# Designing a minibinder for a lipoprotein-sorting protein

How can one small protein cover a surface that mixes charged and oily side chains, when each has different needs once water is displaced? The target here, an outer membrane lipoprotein-sorting protein from Verrucomicrobiota, poses this problem to an 80-residue minibinder. All structures and binding outcomes below are computed rather than measured.

Target sequence: MRFSGRAAPARLWRAFLLATLAGGLITPALWAQASRTTSRPPLISIGKPDPDDARKALEQLRRQGIAGNYYLELQVRIMPRRGAERFVLGRLWGGRNEIGPLTRVSLTPEDGAGGEQRLLIQNGRESGVWRWQPGRGPEQLGIETLLDPLIPDTELTAFDLQMPFVYWEQFTYEGLRRFRGRPAHVIELQPPPEFAARHPDIGGVRVHLDSQFNALVQTELLDRRGAVLKTLSLVDLKKVDDQWIPKTLDIRDERTRNKTRVSVTAAALGLEFAGPLFEPAQLAEAVRPPPEDRLTRIED

Starting binder: MTKDELVDVADDFMQYFAEQGEPNEKLYQAFLKFFKAKAKELGVEITDEKAEKLKRLYEEYVKNHGAVTNPHKELDALLE

In silico complex, binder last:
Amino acid sequence: MRFSGRAAPARLWRAFLLATLAGGLITPALWAQASRTTSRPPLISIGKPDPDDARKALEQLRRQGIAGNYYLELQVRIMPRRGAERFVLGRLWGGRNEIGPLTRVSLTPEDGAGGEQRLLIQNGRESGVWRWQPGRGPEQLGIETLLDPLIPDTELTAFDLQMPFVYWEQFTYEGLRRFRGRPAHVIELQPPPEFAARHPDIGGVRVHLDSQFNALVQTELLDRRGAVLKTLSLVDLKKVDDQWIPKTLDIRDERTRNKTRVSVTAAALGLEFAGPLFEPAQLAEAVRPPPEDRLTRIED
Amino acid sequence: MTKDELVDVADDFMQYFAEQGEPNEKLYQAFLKFFKAKAKELGVEITDEKAEKLKRLYEEYVKNHGAVTNPHKELDALLE
Repeated sequence: MRFSGRAAPARLWRAFLLATLAGGLITPALWAQASRTTSRPPLISIGKPDPDDARKALEQLRRQGIAGNYYLELQVRIMPRRGAERFVLGRLWGGRNEIGPLTRVSLTPEDGAGGEQRLLIQNGRESGVWRWQPGRGPEQLGIETLLDPLIPDTELTAFDLQMPFVYWEQFTYEGLRRFRGRPAHVIELQPPPEFAARHPDIGGVRVHLDSQFNALVQTELLDRRGAVLKTLSLVDLKKVDDQWIPKTLDIRDERTRNKTRVSVTAAALGLEFAGPLFEPAQLAEAVRPPPEDRLTRIED
Repeated sequence: MTKDELVDVADDFMQYFAEQGEPNEKLYQAFLKFFKAKAKELGVEITDEKAEKLKRLYEEYVKNHGAVTNPHKELDALLE
């Protein structure tokens, strides 16, 4: 069940890139586009990939995460291809309910543009995203808005924060590939009908799962031809209280070349949350970060 | 080709090698020839000093698996 944009085309794309660069006959626009679509490592396994291996890896990924209730403080560094860098303060409270992972996120641009916004994100077999902004009460976001920038002219979206594709049922397993010197499962998640109806230009999401740690090291938002529109990459991890957490994530729009780096600057694990922190109506109420003596500060 | 497009091409080239996980000196030298030729068409001479800066940036991409913070500023400076 592999078509245009599968692993077989990856071999042809690599040959195309190297040959055109060496030949000197490529236009800048064509070279840039071809380079972005041919940056996949070669397969390292022989024979037909077993979809059951991918299913097991995805099931494990869905069970993984920071144990218990936690808080992360985030720096969001917006690096446009042109213009000044911008910074957003992020605060995230996380946990899990019977449905799946549940997070509350506050984003406050340092330049004051657009003001603070707050998100409640439910992931799992049932999912939802609610947003609050000053003067707008909490409202549930429709599927059509999940790919809209949270901050104008940037690439960070509610879809990136939620990662609903981890729970999509249909996938194609491409097998193991070497990614940054390590074996990774390459799995292309296919959008369910309700998502596809609202985003007909999206072909799916390709994920790279490190096979030794079962860590999501890269996701790629694909168009219908399999070209990468946007890449989310795990850059660094940090050990906090005997748990590995993401430290640095890069989000790159492959057409504009704008990049946003999300860095964890502080963490507090093993928390207890009083009251209804994770209810949509509570987005209107500010939540204080944990006391400083509960925070582990994380250096760059 | 504009300066911006040449910078984008250089970034893509270096990301390709970062994802491979190992350097390729022959292909880098071919790229360097290409980069010098295109810079010259844009009125910029890539001096030996600038070529050394480009090589160090390439090595940073490979070492850090493409996780270079803001490479466009470094590449833009080479075309000044």

Each trial mutates the working design, meaning the best binder so far, and is judged against it.

## The first helix and its neighbours

Problem 1. Aspartate 8 to tryptophan is paired with glutamate 19 to leucine. Asp8 forms salt bridges with target Arg81 and Arg257, while Glu19 grazes target Arg180. Is the predicted effect on affinity positive, negative, or null?

Solution. Strongly negative, and the variant cannot be placed reliably on the target. Losing a carboxylate between two arginines is a likely cause, though neither mutation is tested alone.

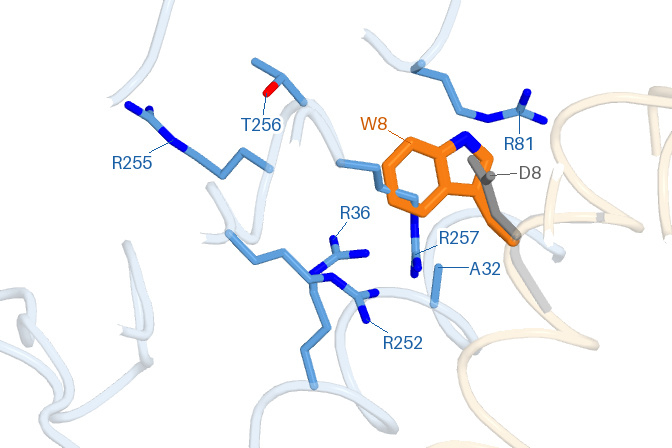
Aspartate 8 to tryptophan, overlaid on the earlier pose, with the old side chain gray, the new one orange, and target residues including Arg81 and Arg257 blue. In every panel, a dashed line is a polar contact in that particular model; a bond that most other predictions lack is treated as absent in the text.

Problem 2. Glutamate 19 to isoleucine comes with glutamine 20 to valine. Glu19 only brushes target Arg180, and Gln20 has no lasting partner. Is the variant predicted to lose affinity?

Solution. No, predicted affinity is about preserved, and the starting design stays. Ile19 rests against target Phe179 and makes a backbone hydrogen bond with Arg180, while Val20 stays free. The shifted pose costs binder Asp8 its bridge to target Arg257, perhaps cancelling the gains.

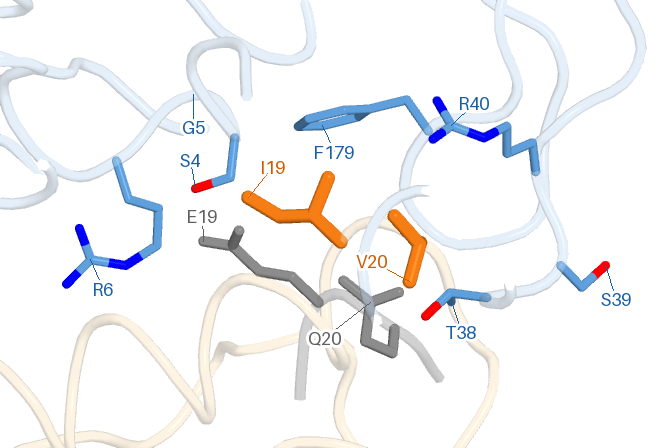
Glutamate 19 to isoleucine and glutamine 20 to valine, with target Ser39, Arg40 and Phe179.

Problem 3. Aspartate 8 to tryptophan now accompanies histidine 72 to glutamine. Both original residues contact target Arg81 and Arg257. Does the pair weaken the modelled interaction?

Solution. Yes, the modelled interaction weakens greatly, and no dependable pose emerges. Tryptophan 8 is shared with trial 1, strengthening the suspicion that a bulky, neutral ring is a poor substitute for the acid.

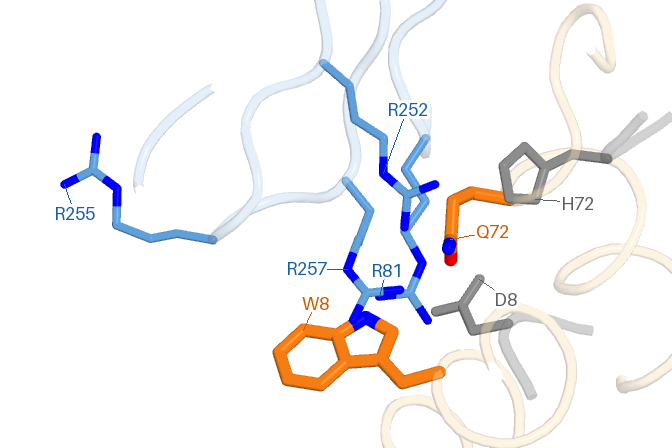
Aspartate 8 to tryptophan and histidine 72 to glutamine, with target Arg81, Arg252, Arg255 and Arg257.

## The loop facing the target's strands

Problem 4. Binder Thr69 hydrogen-bonds to target Arg261 and makes a backbone hydrogen bond with Lys259. How does threonine 69 to aspartate compare with the working design?

Solution. It probably outperforms it, and becomes the working design. Asp69 keeps the backbone bond and forms salt bridges with target Arg77 and Arg261. Pairing with two positive charges plausibly outweighs the lost hydrogen bond between binder Asn70 and target Glu85.

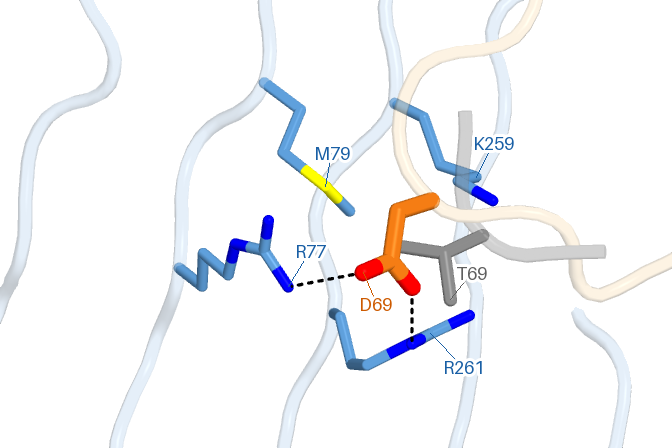
Threonine 69 to aspartate, with target Arg77, Met79, Lys259 and Arg261.

Problem 5. Aspartate 12 to methionine joins aspartate 69 to tryptophan. Asp12 pairs with target Arg257, and Asp69 with target Arg77 and Arg261. Is the computed effect on affinity positive, negative, or null?

Solution. Negative by a wide margin, with no trustworthy pose. Both mutations remove a negative charge from beside arginine, so either or both may be responsible.

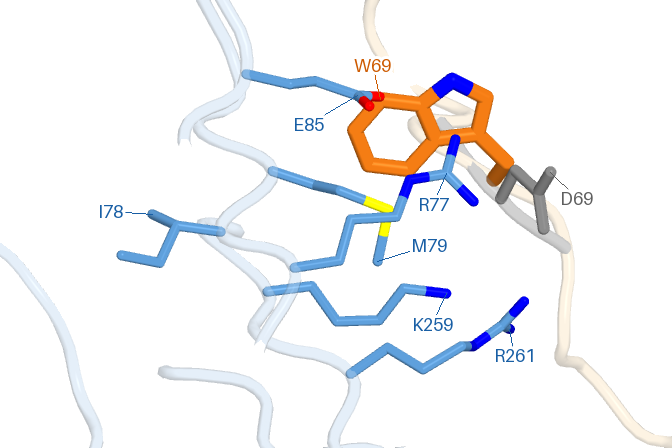
Aspartate 69 to tryptophan, overlaid on the earlier pose, with target Arg77, Met79 and Arg261.

## Along the first helix

Problem 6. Binder Val9 makes no consistent contact with the target. Is the valine 9 to alanine variant expected to lose affinity?

Solution. No, expected affinity is roughly preserved, and the mutation is not kept. The pose moves, but Ala9 also finds no partner, so trimming the side chain seems to remove little.

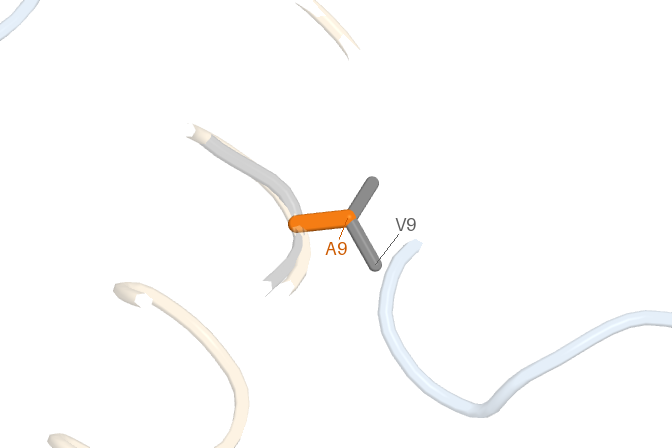
Valine 9 to alanine, with the old binder overlaid on the new pose and no target residue near enough to draw.

Problem 7. Valine 9 to isoleucine enlarges the same unengaged side chain. Does it weaken the predicted interaction?

Solution. No, the predicted interaction is essentially unaffected, and valine stays. Ile9 gains no stable contact, suggesting that this design tolerates modest size changes among nonpolar residues here.

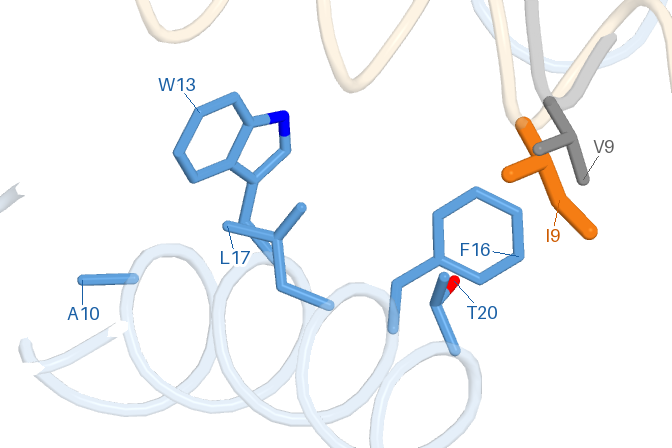
Valine 9 to isoleucine, with target Trp13, Phe16 and Leu17.

Problem 8. Methionine 14 to phenylalanine is combined with glutamine 20 to threonine. Met14 has no regular target partner, and Gln20 skims target Ser39. How does this variant compare with the working design?

Solution. It probably matches it, and neither mutation is carried forward. Phe14 remains unengaged, while Thr20 makes a backbone hydrogen bond with target Gly181. Binder Asp69 loses its backbone bond to target Lys259, so gains and losses may balance.

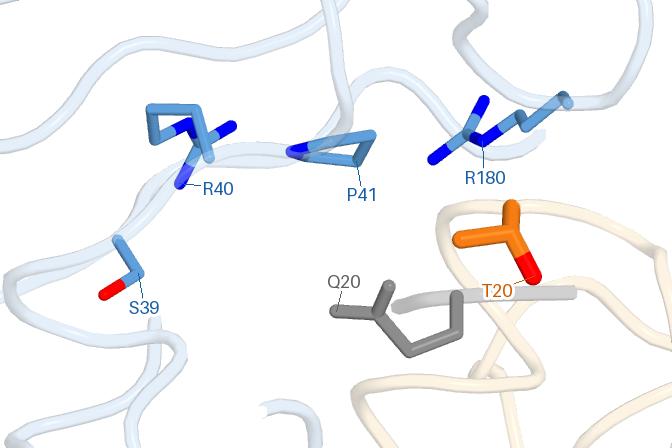
Glutamine 20 to threonine, with target Ser39, Arg40, Pro41 and Arg180.

## The nonpolar patch and the strand face

Problem 9. Leucine 27 to glutamate comes with alanine 67 to serine. Leu27 has no persistent contact, while Ala67 lies against target Val235 and makes a backbone hydrogen bond with Arg261. Is the predicted effect on affinity positive, negative, or null?

Solution. Strongly positive, and both mutations join Asp69 in the working design. Glu27 lies against target Leu25 and Ile26 and hydrogen-bonds to the latter's backbone. Ser67 still touches target Val235 and hydrogen-bonds to Asp250 and Arg261, as a small hydroxyl is well suited to do. Either mutation could drive the gain, and the pose also shifts, rearranging other contacts.

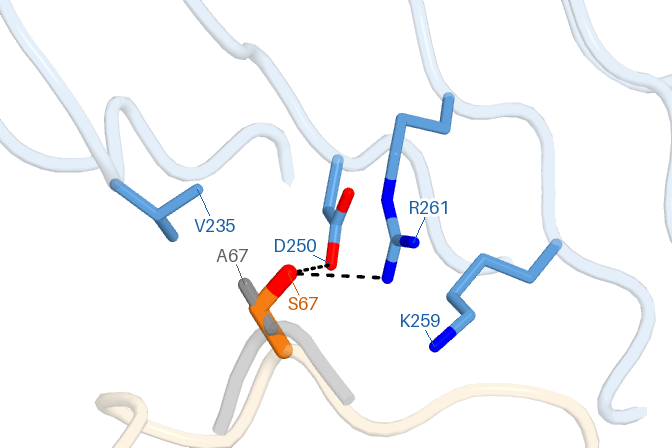
Alanine 67 to serine, with target Val235, Asp250, Lys259 and Arg261.

Problem 10. Binder Tyr16 nestles among target Ile26, Trp31, Pro41 and Leu43 and hydrogen-bonds to the backbone of Pro42. Is the tyrosine 16 to arginine variant predicted to lose affinity?

Solution. Yes, predicted affinity falls, so tyrosine stays. Arg16 holds no contact in the altered pose. A flexible, charged side chain probably cannot replace an aromatic ring in this nonpolar patch.

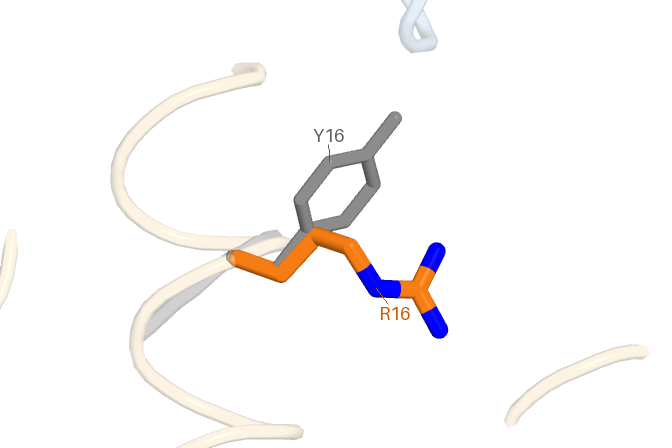
Tyrosine 16 to arginine, with the old binder overlaid on the new pose and no target residue within drawing range.

Problem 11. Serine 67 to threonine accompanies aspartate 69 to proline. Ser67 contacts target Val235, Asp250 and Arg261, and Asp69 bridges target Arg77 and Arg261. Does the pair weaken the computed interaction?

Solution. Yes, the computed interaction weakens sharply. Thr67 keeps target Val235 and Asp250 but trades Arg261 for Lys259, while Pro69 makes only glancing contacts. The lost salt bridges are the likeliest cause, although proline's rigidity or threonine's extra methyl may contribute.

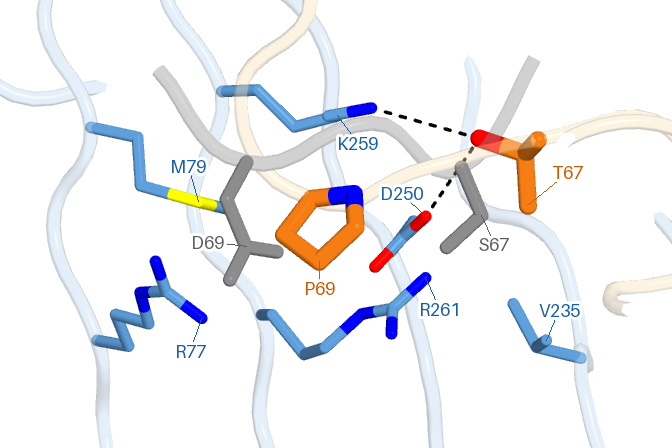
Serine 67 to threonine and aspartate 69 to proline, with target Arg77, Val235, Asp250, Lys259 and Arg261.

## The first helix and the loop beyond it

Problem 12. Aspartate 8 to proline is paired with glutamine 15 to tyrosine. Asp8 bridges target Arg81 and Arg257, and Gln15 leans on target Arg252. How does this variant compare with the working design?

Solution. It probably underperforms it by far. Tyr15 retains the contact with target Arg252 and adds a hydrogen bond to Lys259. Pro8 touches target Arg257 but forms no salt bridges and may distort the helix, which could explain the pair's result.

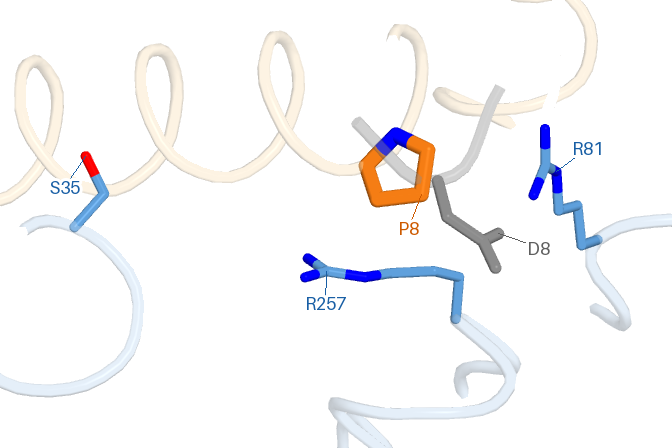
Aspartate 8 to proline, with target Ser35, Arg81 and Arg257.

Problem 13. Valine 9 to histidine joins glutamate 22 to leucine. In the present working design Val9 sits against target Trp31 and Ala32, while Glu22, in a loop, has no settled target contact. Is the expected effect on affinity positive, negative, or null?

Solution. Strongly negative. Neither new residue engages the target, and binder Asp4 loses its backbone hydrogen bond with target Arg81. Lost nonpolar packing at position 9 may matter, but so may removing the acid at 22.

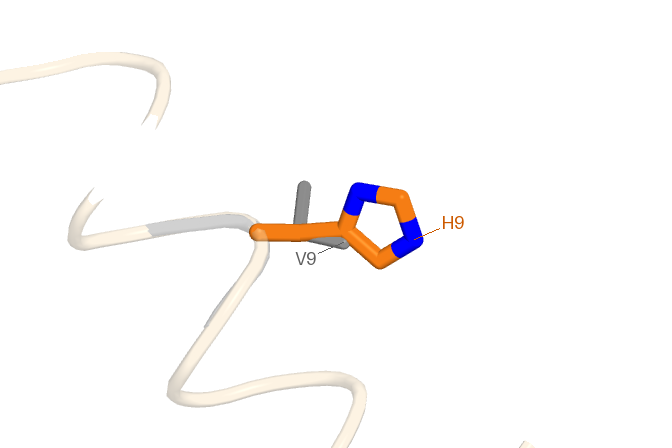
Valine 9 to histidine, with the old binder overlaid on the new pose and no target residue close enough to show.

Problem 14. Glutamate 22 to tryptophan changes that unengaged loop residue alone. Is the variant predicted to lose affinity?

Solution. Yes, the predicted loss is large. Trp22 also lacks a steady partner, so its own contacts do not explain the result. Glutamate may support the loop's shape or the binder's attraction to a positive surface, which would also fit trial 13.

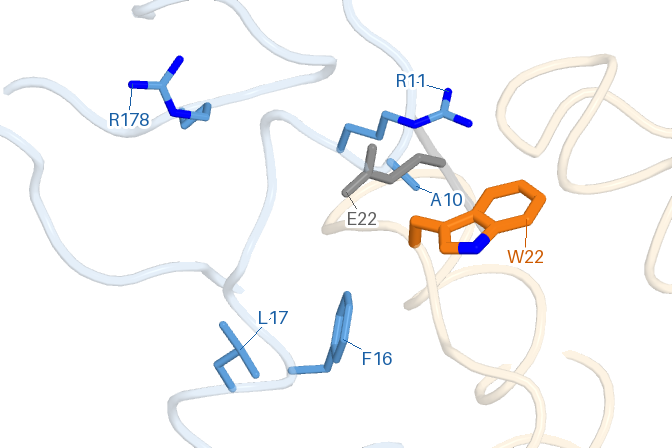
Glutamate 22 to tryptophan, with target Arg11, Phe16, Leu17 and Arg178.

Problem 15. Phenylalanine 13 to leucine comes with tyrosine 16 to asparagine. Both rings touch target Trp31, and Tyr16 also reaches target Ile26, Pro41, Pro42 and Leu43. Does the pair weaken the modelled interaction?

Solution. Yes, the modelled interaction is much weaker. Neither replacement stays in contact with the target. The smaller side chains probably leave the nonpolar patch uncovered, in line with trial 10, although the role of Phe13 is not isolated.

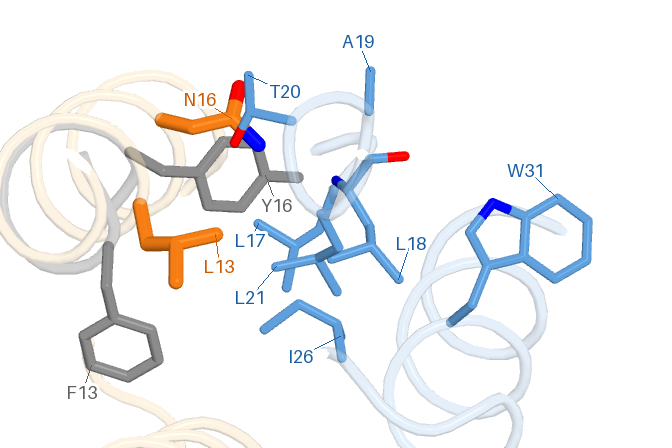
Phenylalanine 13 to leucine and tyrosine 16 to asparagine, with target Leu21, Ile26 and Trp31.

## The whole interface

The best design overall comes from trial 9 and is predicted to bind far better than the start. It carries leucine 27 to glutamate, alanine 67 to serine and threonine 69 to aspartate.

Final binder: MTKDELVDVADDFMQYFAEQGEPNEKEYQAFLKFFKAKAKELGVEITDEKAEKLKRLYEEYVKNHGSVDNPHKELDALLE

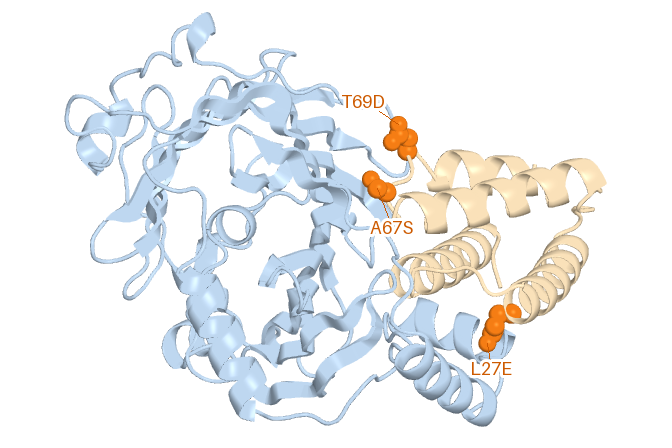
The final complex, with the target pale blue, the binder pale orange, and side chains that differ from the start as orange spheres.

The predictions favor acids facing the target's arginines. Binder Asp4, Asp8, Asp11, Asp12 and Asp76 meet the cluster of target Arg81, Arg82 and Arg257. Binder Asp69, whose benefit is seen in isolation, bridges target Arg77 and Arg261.

They also favor an aromatic ring at binder position 16, supported by nonpolar Phe13 and Val9 around target Trp31. Binder Ser67 and Glu27 are favored as a pair, offering a small hydroxyl to the target's strands and a hydrogen-bond acceptor to its loop backbone.

The changes to avoid, on these predictions, are tryptophan or proline in place of the acids at binder positions 8 and 69 (each tried only alongside another mutation), charged or small polar residues at 16, and bulky nonpolar replacements for Glu22, even though it has no steady contact with the target.